# Replacing residues in a minibinder against a SpoU-type methyltransferase

The target is a tRNA/rRNA methyltransferase SpoU type domain-containing protein from a marine sediment metagenome.

Target sequence: MEIDGEEMRSVAMIRTKHWNNAYSVMRTANGLGFDYVYLVDLGMGKPPRMNRKKIDLGRRPHDMFQLLTMERFMEEVVPSYNVVSMELTEEAQELVEFEWPENPLIVVGPENGDIPDNILGVGQQVKVSMRDVVNCFNVACAASIAMWDYSSKVKK

Starting binder sequence: HLTEAEVEALHDLADYLMDRMYRIAAKNPAAYLGGGYAGEPEDPDDPDAPPLEDIELNLDNPEIAPVLDALNAVQRLLHDHRR

Co-folded model of the target and the binder:
Amino acid sequence: MEIDGEEMRSVAMIRTKHWNNAYSVMRTANGLGFDYVYLVDLGMGKPPRMNRKKIDLGRRPHDMFQLLTMERFMEEVVPSYNVVSMELTEEAQELVEFEWPENPLIVVGPENGDIPDNILGVGQQVKVSMRDVVNCFNVACAASIAMWDYSSKVKK
Amino acid sequence: HLTEAEVEALHDLADYLMDRMYRIAAKNPAAYLGGGYAGEPEDPDDPDAPPLEDIELNLDNPEIAPVLDALNAVQRLLHDHRR
Repeated sequence: MEIDGEEMRSVAMIRTKHWNNAYSVMRTANGLGFDYVYLVDLGMGKPPRMNRKKIDLGRRPHDMFQLLTMERFMEEVVPSYNVVSMELTEEAQELVEFEWPENPLIVVGPENGDIPDNILGVGQQVKVSMRDVVNCFNVACAASIAMWDYSSKVKK
Repeated sequence: HLTEAEVEALHDLADYLMDRMYRIAAKNPAAYLGGGYAGEPEDPDDPDAPPLEDIELNLDNPEIAPVLDALNAVQRLLHDHRR
């Protein structure tokens, strides 16, 4: 008999173009108790050499990723989660009123494009309404806002 | 149950595997997206050779995919240790 199912909570970044954004999401995800950051259809070159100063003390708060093609992501990862895409669509619910499912996978799109329709059609969509002076948040900021919203509503 | 030294070694291995994928791509145009450059990336004799930081990996390439699988496995071991 299974005593505890392990609930998983993770982030997927689709074709992210900048390692700084990926590292920011990984650090935030690690700090908020998320499990993985999936880097899907990697859109970035070789990561810059990281400073591994002794102040890290062997901890790598931003080394928590899995690299996948879209095909493997859809086949091997998505079925284990309830997908919640951050996108400014008409179907999207306001994040502030959103009720999180169990086992959420927060998905953010690339810096220069939208989340693909094959992902948007799988789960639920959420948005954060912005003043007219901004078209969208930076992808790492969007992911961080969603992760914090989850943590504050679902707690620990 | 990993020691601190073993955890650090796994992090170093993950870095090595990441570097290895890009070094494979630097020597094999089919291993990176865009595939149109006929020479070797970072060729010092070719001013048009792309640097490693501009190479986007073809994660389905048969030389890249096994290294990618190993990298992901190392990251899962590190995840399980943190948990």

All structures and outcomes described here are computed predictions, and none is an experimental measurement.

## 1. Ala14Arg

What does Ala14Arg, in the binder's first helix, do to the starting design?

Result: Predicted affinity rises, and this mutant becomes the baseline. Alanine had no lasting contact with the target. Arginine forms a salt bridge with target Asp63, lies against target His62 and hydrogen-bonds to its backbone. A long, positive side chain seems to reach partners that a methyl group cannot.

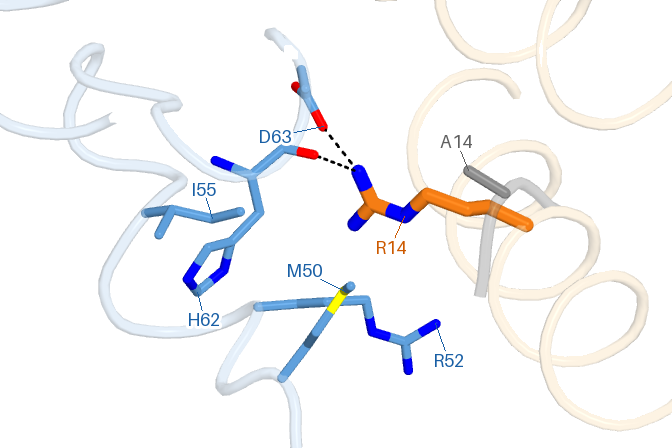
Ala14Arg near target Arg52, His62 and Asp63, with the old side chain gray, the new one orange and target residues blue. Throughout, dashed lines are the polar contacts of just the one model drawn; the text counts only contacts that most of the models share.

## 2. His11Arg

How does the binder respond to His11Arg, about a turn earlier in the same helix?

Result: The replacement is predicted to improve binding and joins the baseline. Histidine's hydrogen bond to target Asp63 becomes a salt bridge. That pairing presumably outweighs the costs: the arginine sits against the like-charged target Arg60, and binder Asp15 loses its salt bridge to target Arg52.

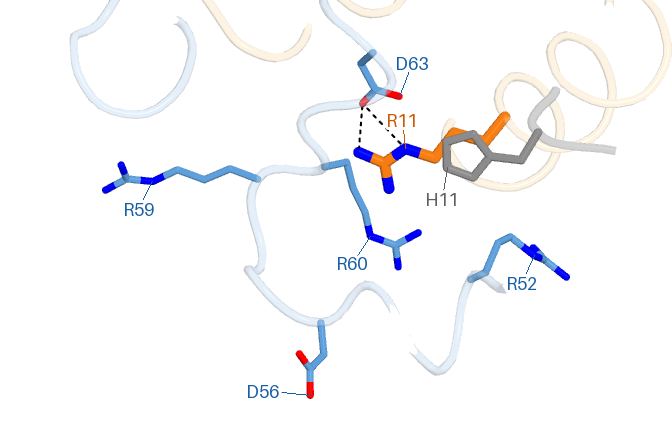
His11Arg with target Arg52, Arg59, Arg60 and Asp63.

## 3. Tyr22Phe + Gly35Pro + His79Ala

What happens with Tyr22Phe + Gly35Pro + His79Ala, in the first helix, the long loop and the second helix respectively?

Result: This mutant scores below the baseline and is dropped. Phenylalanine still rests on target Gly45 and Lys46, but lacks the hydroxyl for tyrosine's hydrogen bonds to the backbone of target Met44 and Gly45. Ala79 touches target Tyr36 but gives up histidine's hydrogen bonds to it and to target Asp35. Binder position 35 makes no stable contact either way. This mutant alone cannot apportion the blame.

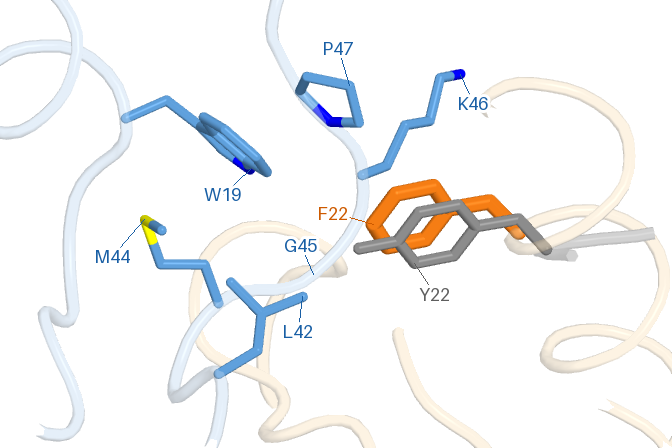
Tyr22Phe with target Met44, Gly45, Lys46 and Pro47.

## 4. Gly35Pro

How does the loop replacement Gly35Pro fare by itself?

Result: Predicted affinity is essentially unchanged, so the baseline keeps glycine. Neither residue engages the target, and the loop appears to tolerate the stiffer proline. The previous loss therefore probably involved Tyr22Phe, His79Ala or both.

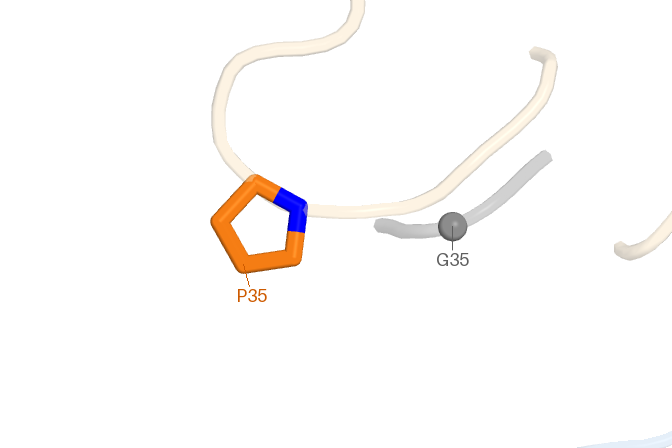
Gly35Pro, with the old binder overlaid on the new pose and no target residue near enough to draw.

## 5. Arg76Glu

What follows from Arg76Glu, a charge reversal in the second helix?

Result: Predicted affinity falls sharply, and arginine stays. Its hydrogen bond to target Gln66 is replaced by a hydrogen bond and packing with target Tyr36, while binder Leu52 loses its hold on target Lys46. One possible cause is that a negative charge fits poorly here, since the acidic target Asp35 adjoins Tyr36.

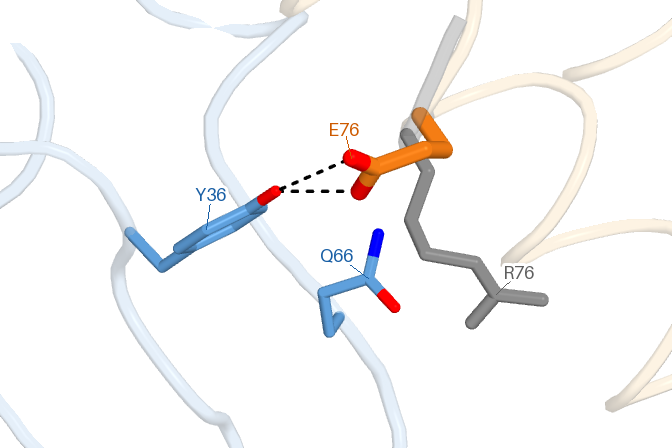
Arg76Glu with target Tyr36 and Gln66.

## 6. Leu78Gln

What is the effect of Leu78Gln, which puts a polar side chain late in the second helix?

Result: The calculation disfavors it, and leucine is retained. Both residues lie against target Asp63, but glutamine adds no hydrogen bond, and binder His79 loses its bond to target Tyr36. An amide may pay for shedding water here without getting a partner in return.

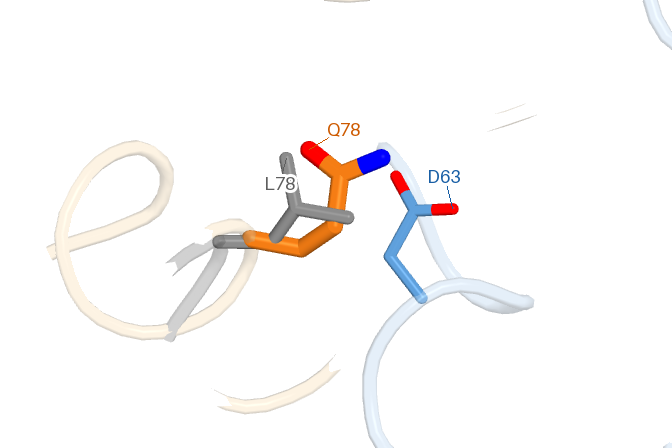
Leu78Gln with target Asp63.

## 7. Arg83Glu

How does Arg83Glu, at the binder's C-terminus, compare with the baseline?

Result: It is a much poorer predicted binder and is discarded. Arginine formed salt bridges with target Glu6 and Asp35 and a hydrogen bond to the backbone of target Glu7. Glutamate keeps none of these and is probably repelled by this acidic patch. Even a terminal residue can matter to an interface.

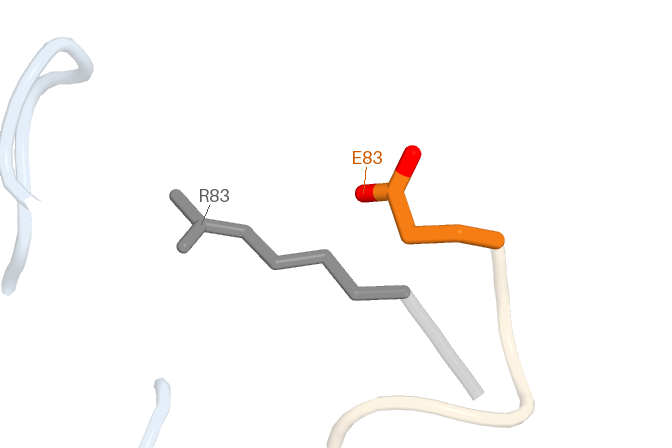
Arg83Glu, with the old binder overlaid on the new pose and no target residue near enough to draw.

## 8. Arg14Ala + Tyr22Phe + Leu52Trp

What comes of Arg14Ala + Tyr22Phe + Leu52Trp, two replacements in the first helix and one in the loop?

Result: The mutant scores far below the baseline, which stands. Ala14 forfeits arginine's contacts with target His62, Asp63 and Phe65. Phe22 again packs without hydrogen-bonding, and Trp52 loses leucine's packing and backbone hydrogen bond with target Lys46. The first mutant suggests that removing Arg14 contributes, but the individual shares are unknown.

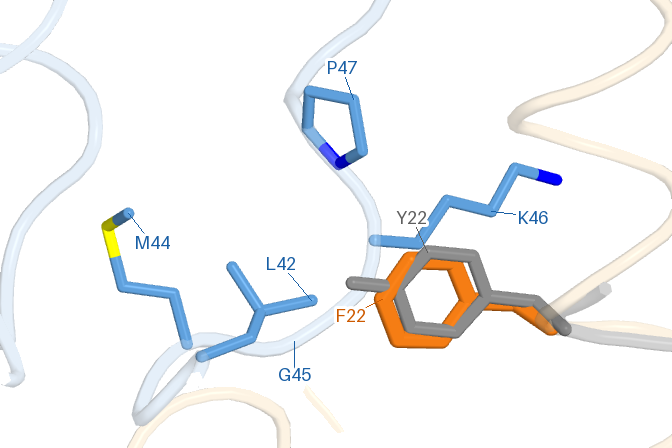
Tyr22Phe with target Met44, Gly45, Lys46 and Pro47.

## 9. Glu42Asp + Leu71Phe + His79Ala

What about Glu42Asp + Leu71Phe + His79Ala, one replacement in the loop and two in the second helix?

Result: The calculation favors this combination, and all three enter the baseline. Binder position 42 has no regular target partner before or after. Phe71 covers target Phe65 and Leu67 as leucine did, and its larger ring may suit that hydrophobic surface.

Ala79 loses histidine's side-chain hydrogen bonds, but still touches target Tyr36 and makes a backbone hydrogen bond to target Arg59. Binder Asp15 also regains its salt bridge to target Arg52. No single replacement can take the credit, though His79 is evidently dispensable in this setting.

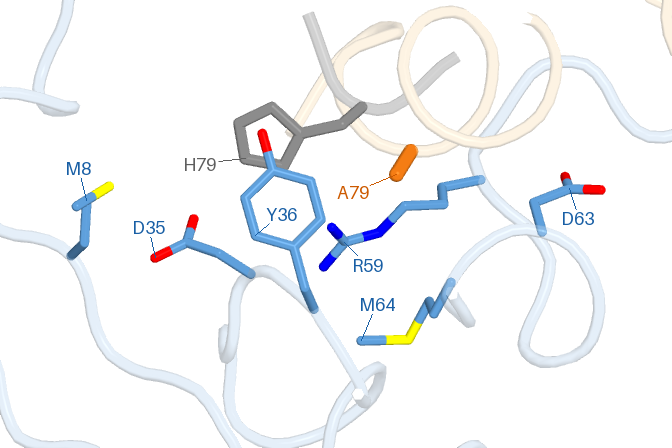
His79Ala with target Asp35, Tyr36, Arg59 and Asp63.

## 10. Leu52Pro

How does the loop take Leu52Pro?

Result: This replacement is predicted to impair binding and is not kept. In the current baseline Leu52 has no persistent target contact, and proline gains none, so local contacts offer no explanation. Proline may constrain the loop next to binder Glu53, which hydrogen-bonds to target Lys46.

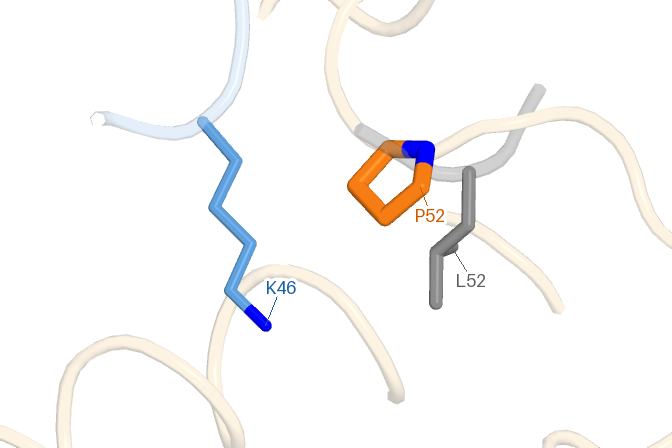
Leu52Pro with target Lys46.

## 11. Asp48Pro

What does Asp48Pro do, a little earlier in that loop?

Result: The mutant scores below the baseline and is set aside. Neither residue holds on to the target, so any effect is probably indirect. Elsewhere, binder Arg11 loses hydrogen bonds to target Arg52 and Gly58 and sits near the like-charged target Arg59, though the link to proline is unclear.

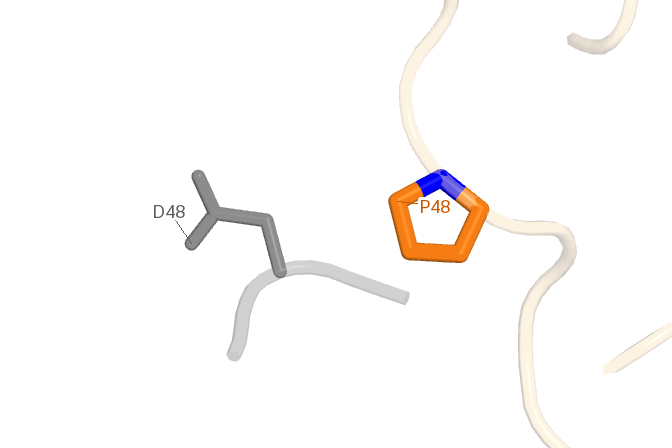
Asp48Pro, with the old binder overlaid on the new pose and no target residue near enough to draw.

## 12. Asp48Pro + Asp60Ala + Ala65Val

What is the outcome of Asp48Pro + Asp60Ala + Ala65Val, which adds changes in the loop and second helix to that proline?

Result: Predicted affinity stays about level with the baseline, and none is adopted. Pro48 still has no partner, Ala60 only grazes target Thr69 as aspartate did, and Val65 newly brushes target Arg72. The added pair may offset the proline's cost, but such faint contacts do not show how.

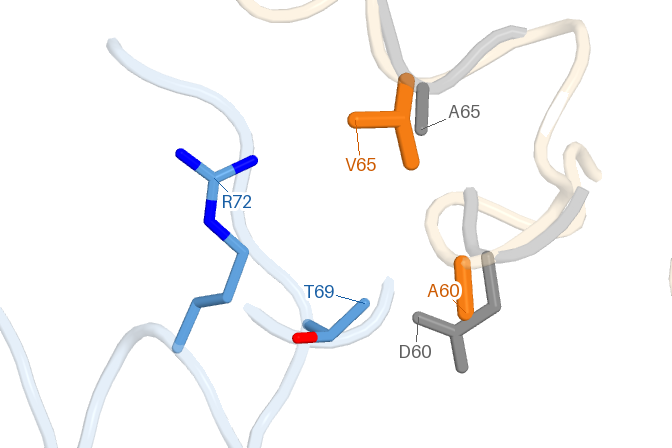
Asp60Ala and Ala65Val with target Thr69 and Arg72.

## 13. Glu4Arg

How does Glu4Arg, a charge reversal near the start of the first helix, turn out?

Result: The calculation finds little difference, and glutamate remains. Glutamate leaned on target Ile55 and Leu57, while arginine touches only Leu57. Neither forms a salt bridge with the target, which may explain why the sign of the charge matters so little.

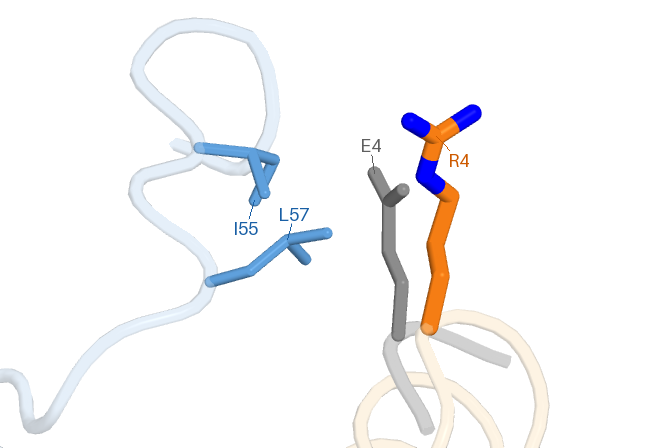
Glu4Arg with target Ile55 and Leu57.

## 14. Arg76Gln

What happens with Arg76Gln, which makes this second-helix position neutral?

Result: Predicted affinity falls, so arginine stays. In this baseline Arg76 hydrogen-bonds to target Tyr36, and glutamine does too, so that bond cannot explain the difference. Farther away, binder Asp15 and Asp19 lose salt bridges to target Arg52 and Arg49, respectively. Together with the steeper drop for glutamate on an earlier baseline, this suggests a preference for positive charge or arginine's reach.

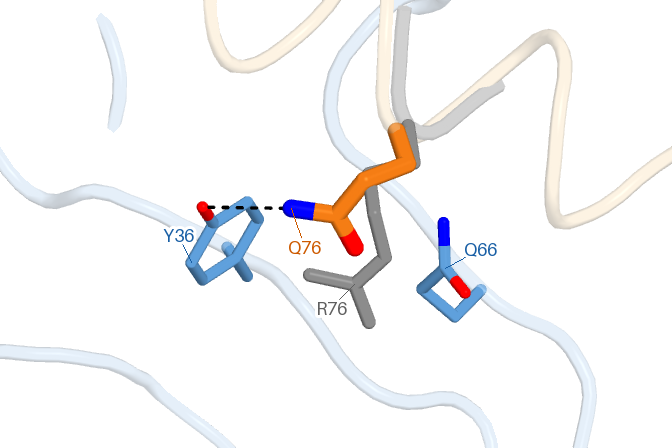
Arg76Gln with target Tyr36 and Gln66.

## 15. Asp12Trp

What is the effect of Asp12Trp, which brings a large aromatic side chain to the first helix?

Result: This mutant is a poorer predicted binder, and aspartate is kept. Asp12 formed a salt bridge with target Arg52, whereas tryptophan finds no settled contact. Binder Arg11 and Asp15 also lose their links to that arginine. This basic stretch of the target seems to want an opposite charge more than bulk.

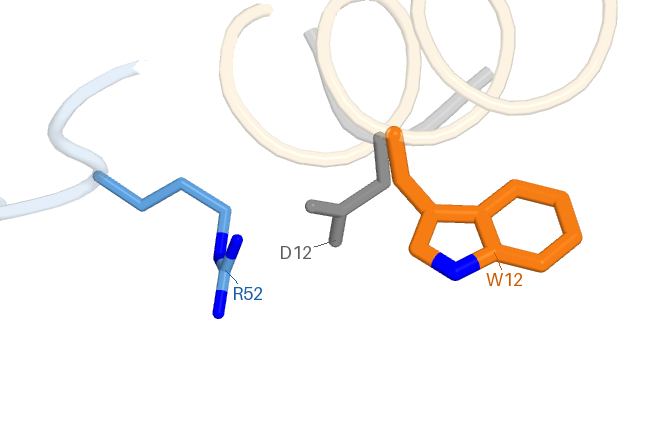
Asp12Trp with target Arg52.

## 16. Glu53Val

How does Glu53Val, in the long loop, compare?

Result: It is predicted to impair binding and is left out. The backbone hydrogen bond with target Lys46 survives, but glutamate's packing against that lysine disappears. Binder Glu56 also stops touching target Leu42 and Gly43. Short, branched, neutral valine is plausibly a poorer neighbor for lysine than a flexible acid.

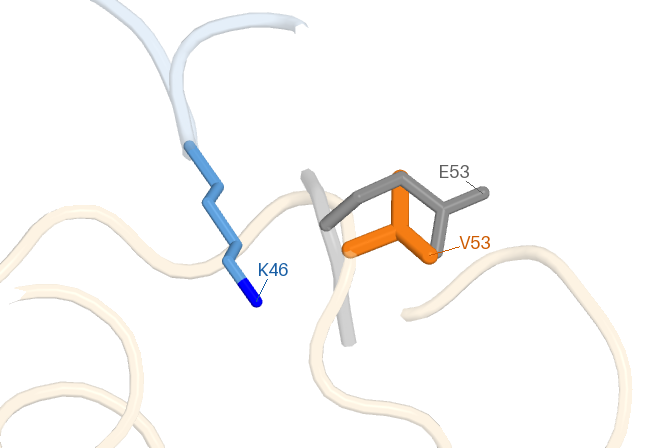
Glu53Val with target Lys46.

## The overall best design

Mutant 9 is the best design, carrying His11Arg + Ala14Arg + Glu42Asp + Leu71Phe + His79Ala. It scores far above the starting binder, and its interface is predicted with confidence.

Final binder sequence: HLTEAEVEALRDLRDYLMDRMYRIAAKNPAAYLGGGYAGEPDDPDDPDAPPLEDIELNLDNPEIAPVLDAFNAVQRLLADHRR

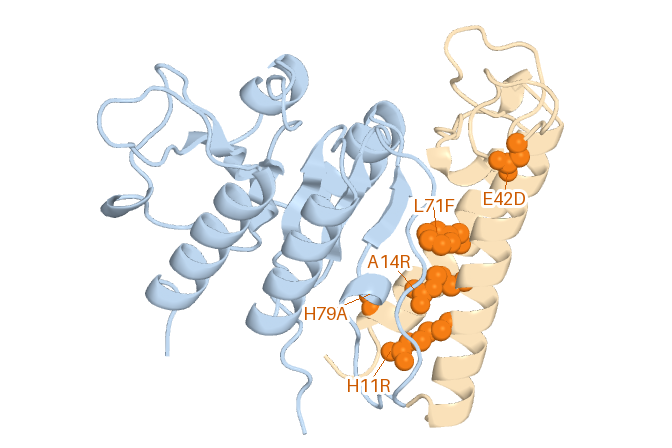
The final complex, with the target pale blue, the binder pale orange and side chains that differ from the start as orange spheres.

## What this target wants from a binder

The predictions favor charges matched patch by patch. Arginines at binder positions 11 and 14 pair with target Asp63, and each helped when introduced singly. Binder Arg83 meets target Asp35, and position 76, beside target Tyr36, also prefers arginine. The target's basic loop of Lys46, Arg49 and Arg52 is met by acids at binder positions 12, 15 and 19, although only Asp12 was tested. Binder Glu56 and Asp69, both untested, pair with target Arg15 and Arg72.

In the model, binder Leu68 and Phe71 cover the hydrophobic patch of target Phe65 and Leu67, while binder Asn72 and Gln75 hydrogen-bond to that strand's backbone. Binder Met18, Tyr22 and Glu53 gather around target Lys46. Leucine is preferred to glutamine at binder position 78, and alanine can suffice at 79.

The calculations argue against acids at binder positions 76 and 83, glutamine at 76, tryptophan at 12, valine at 53, and proline introduced alone at 48 or 52. Tyr22Phe appeared only in disfavored combinations and was never isolated, so keeping its hydroxyl is the cautious choice. Binder positions 4 and 35 tolerated the replacements tried, with no predicted gain.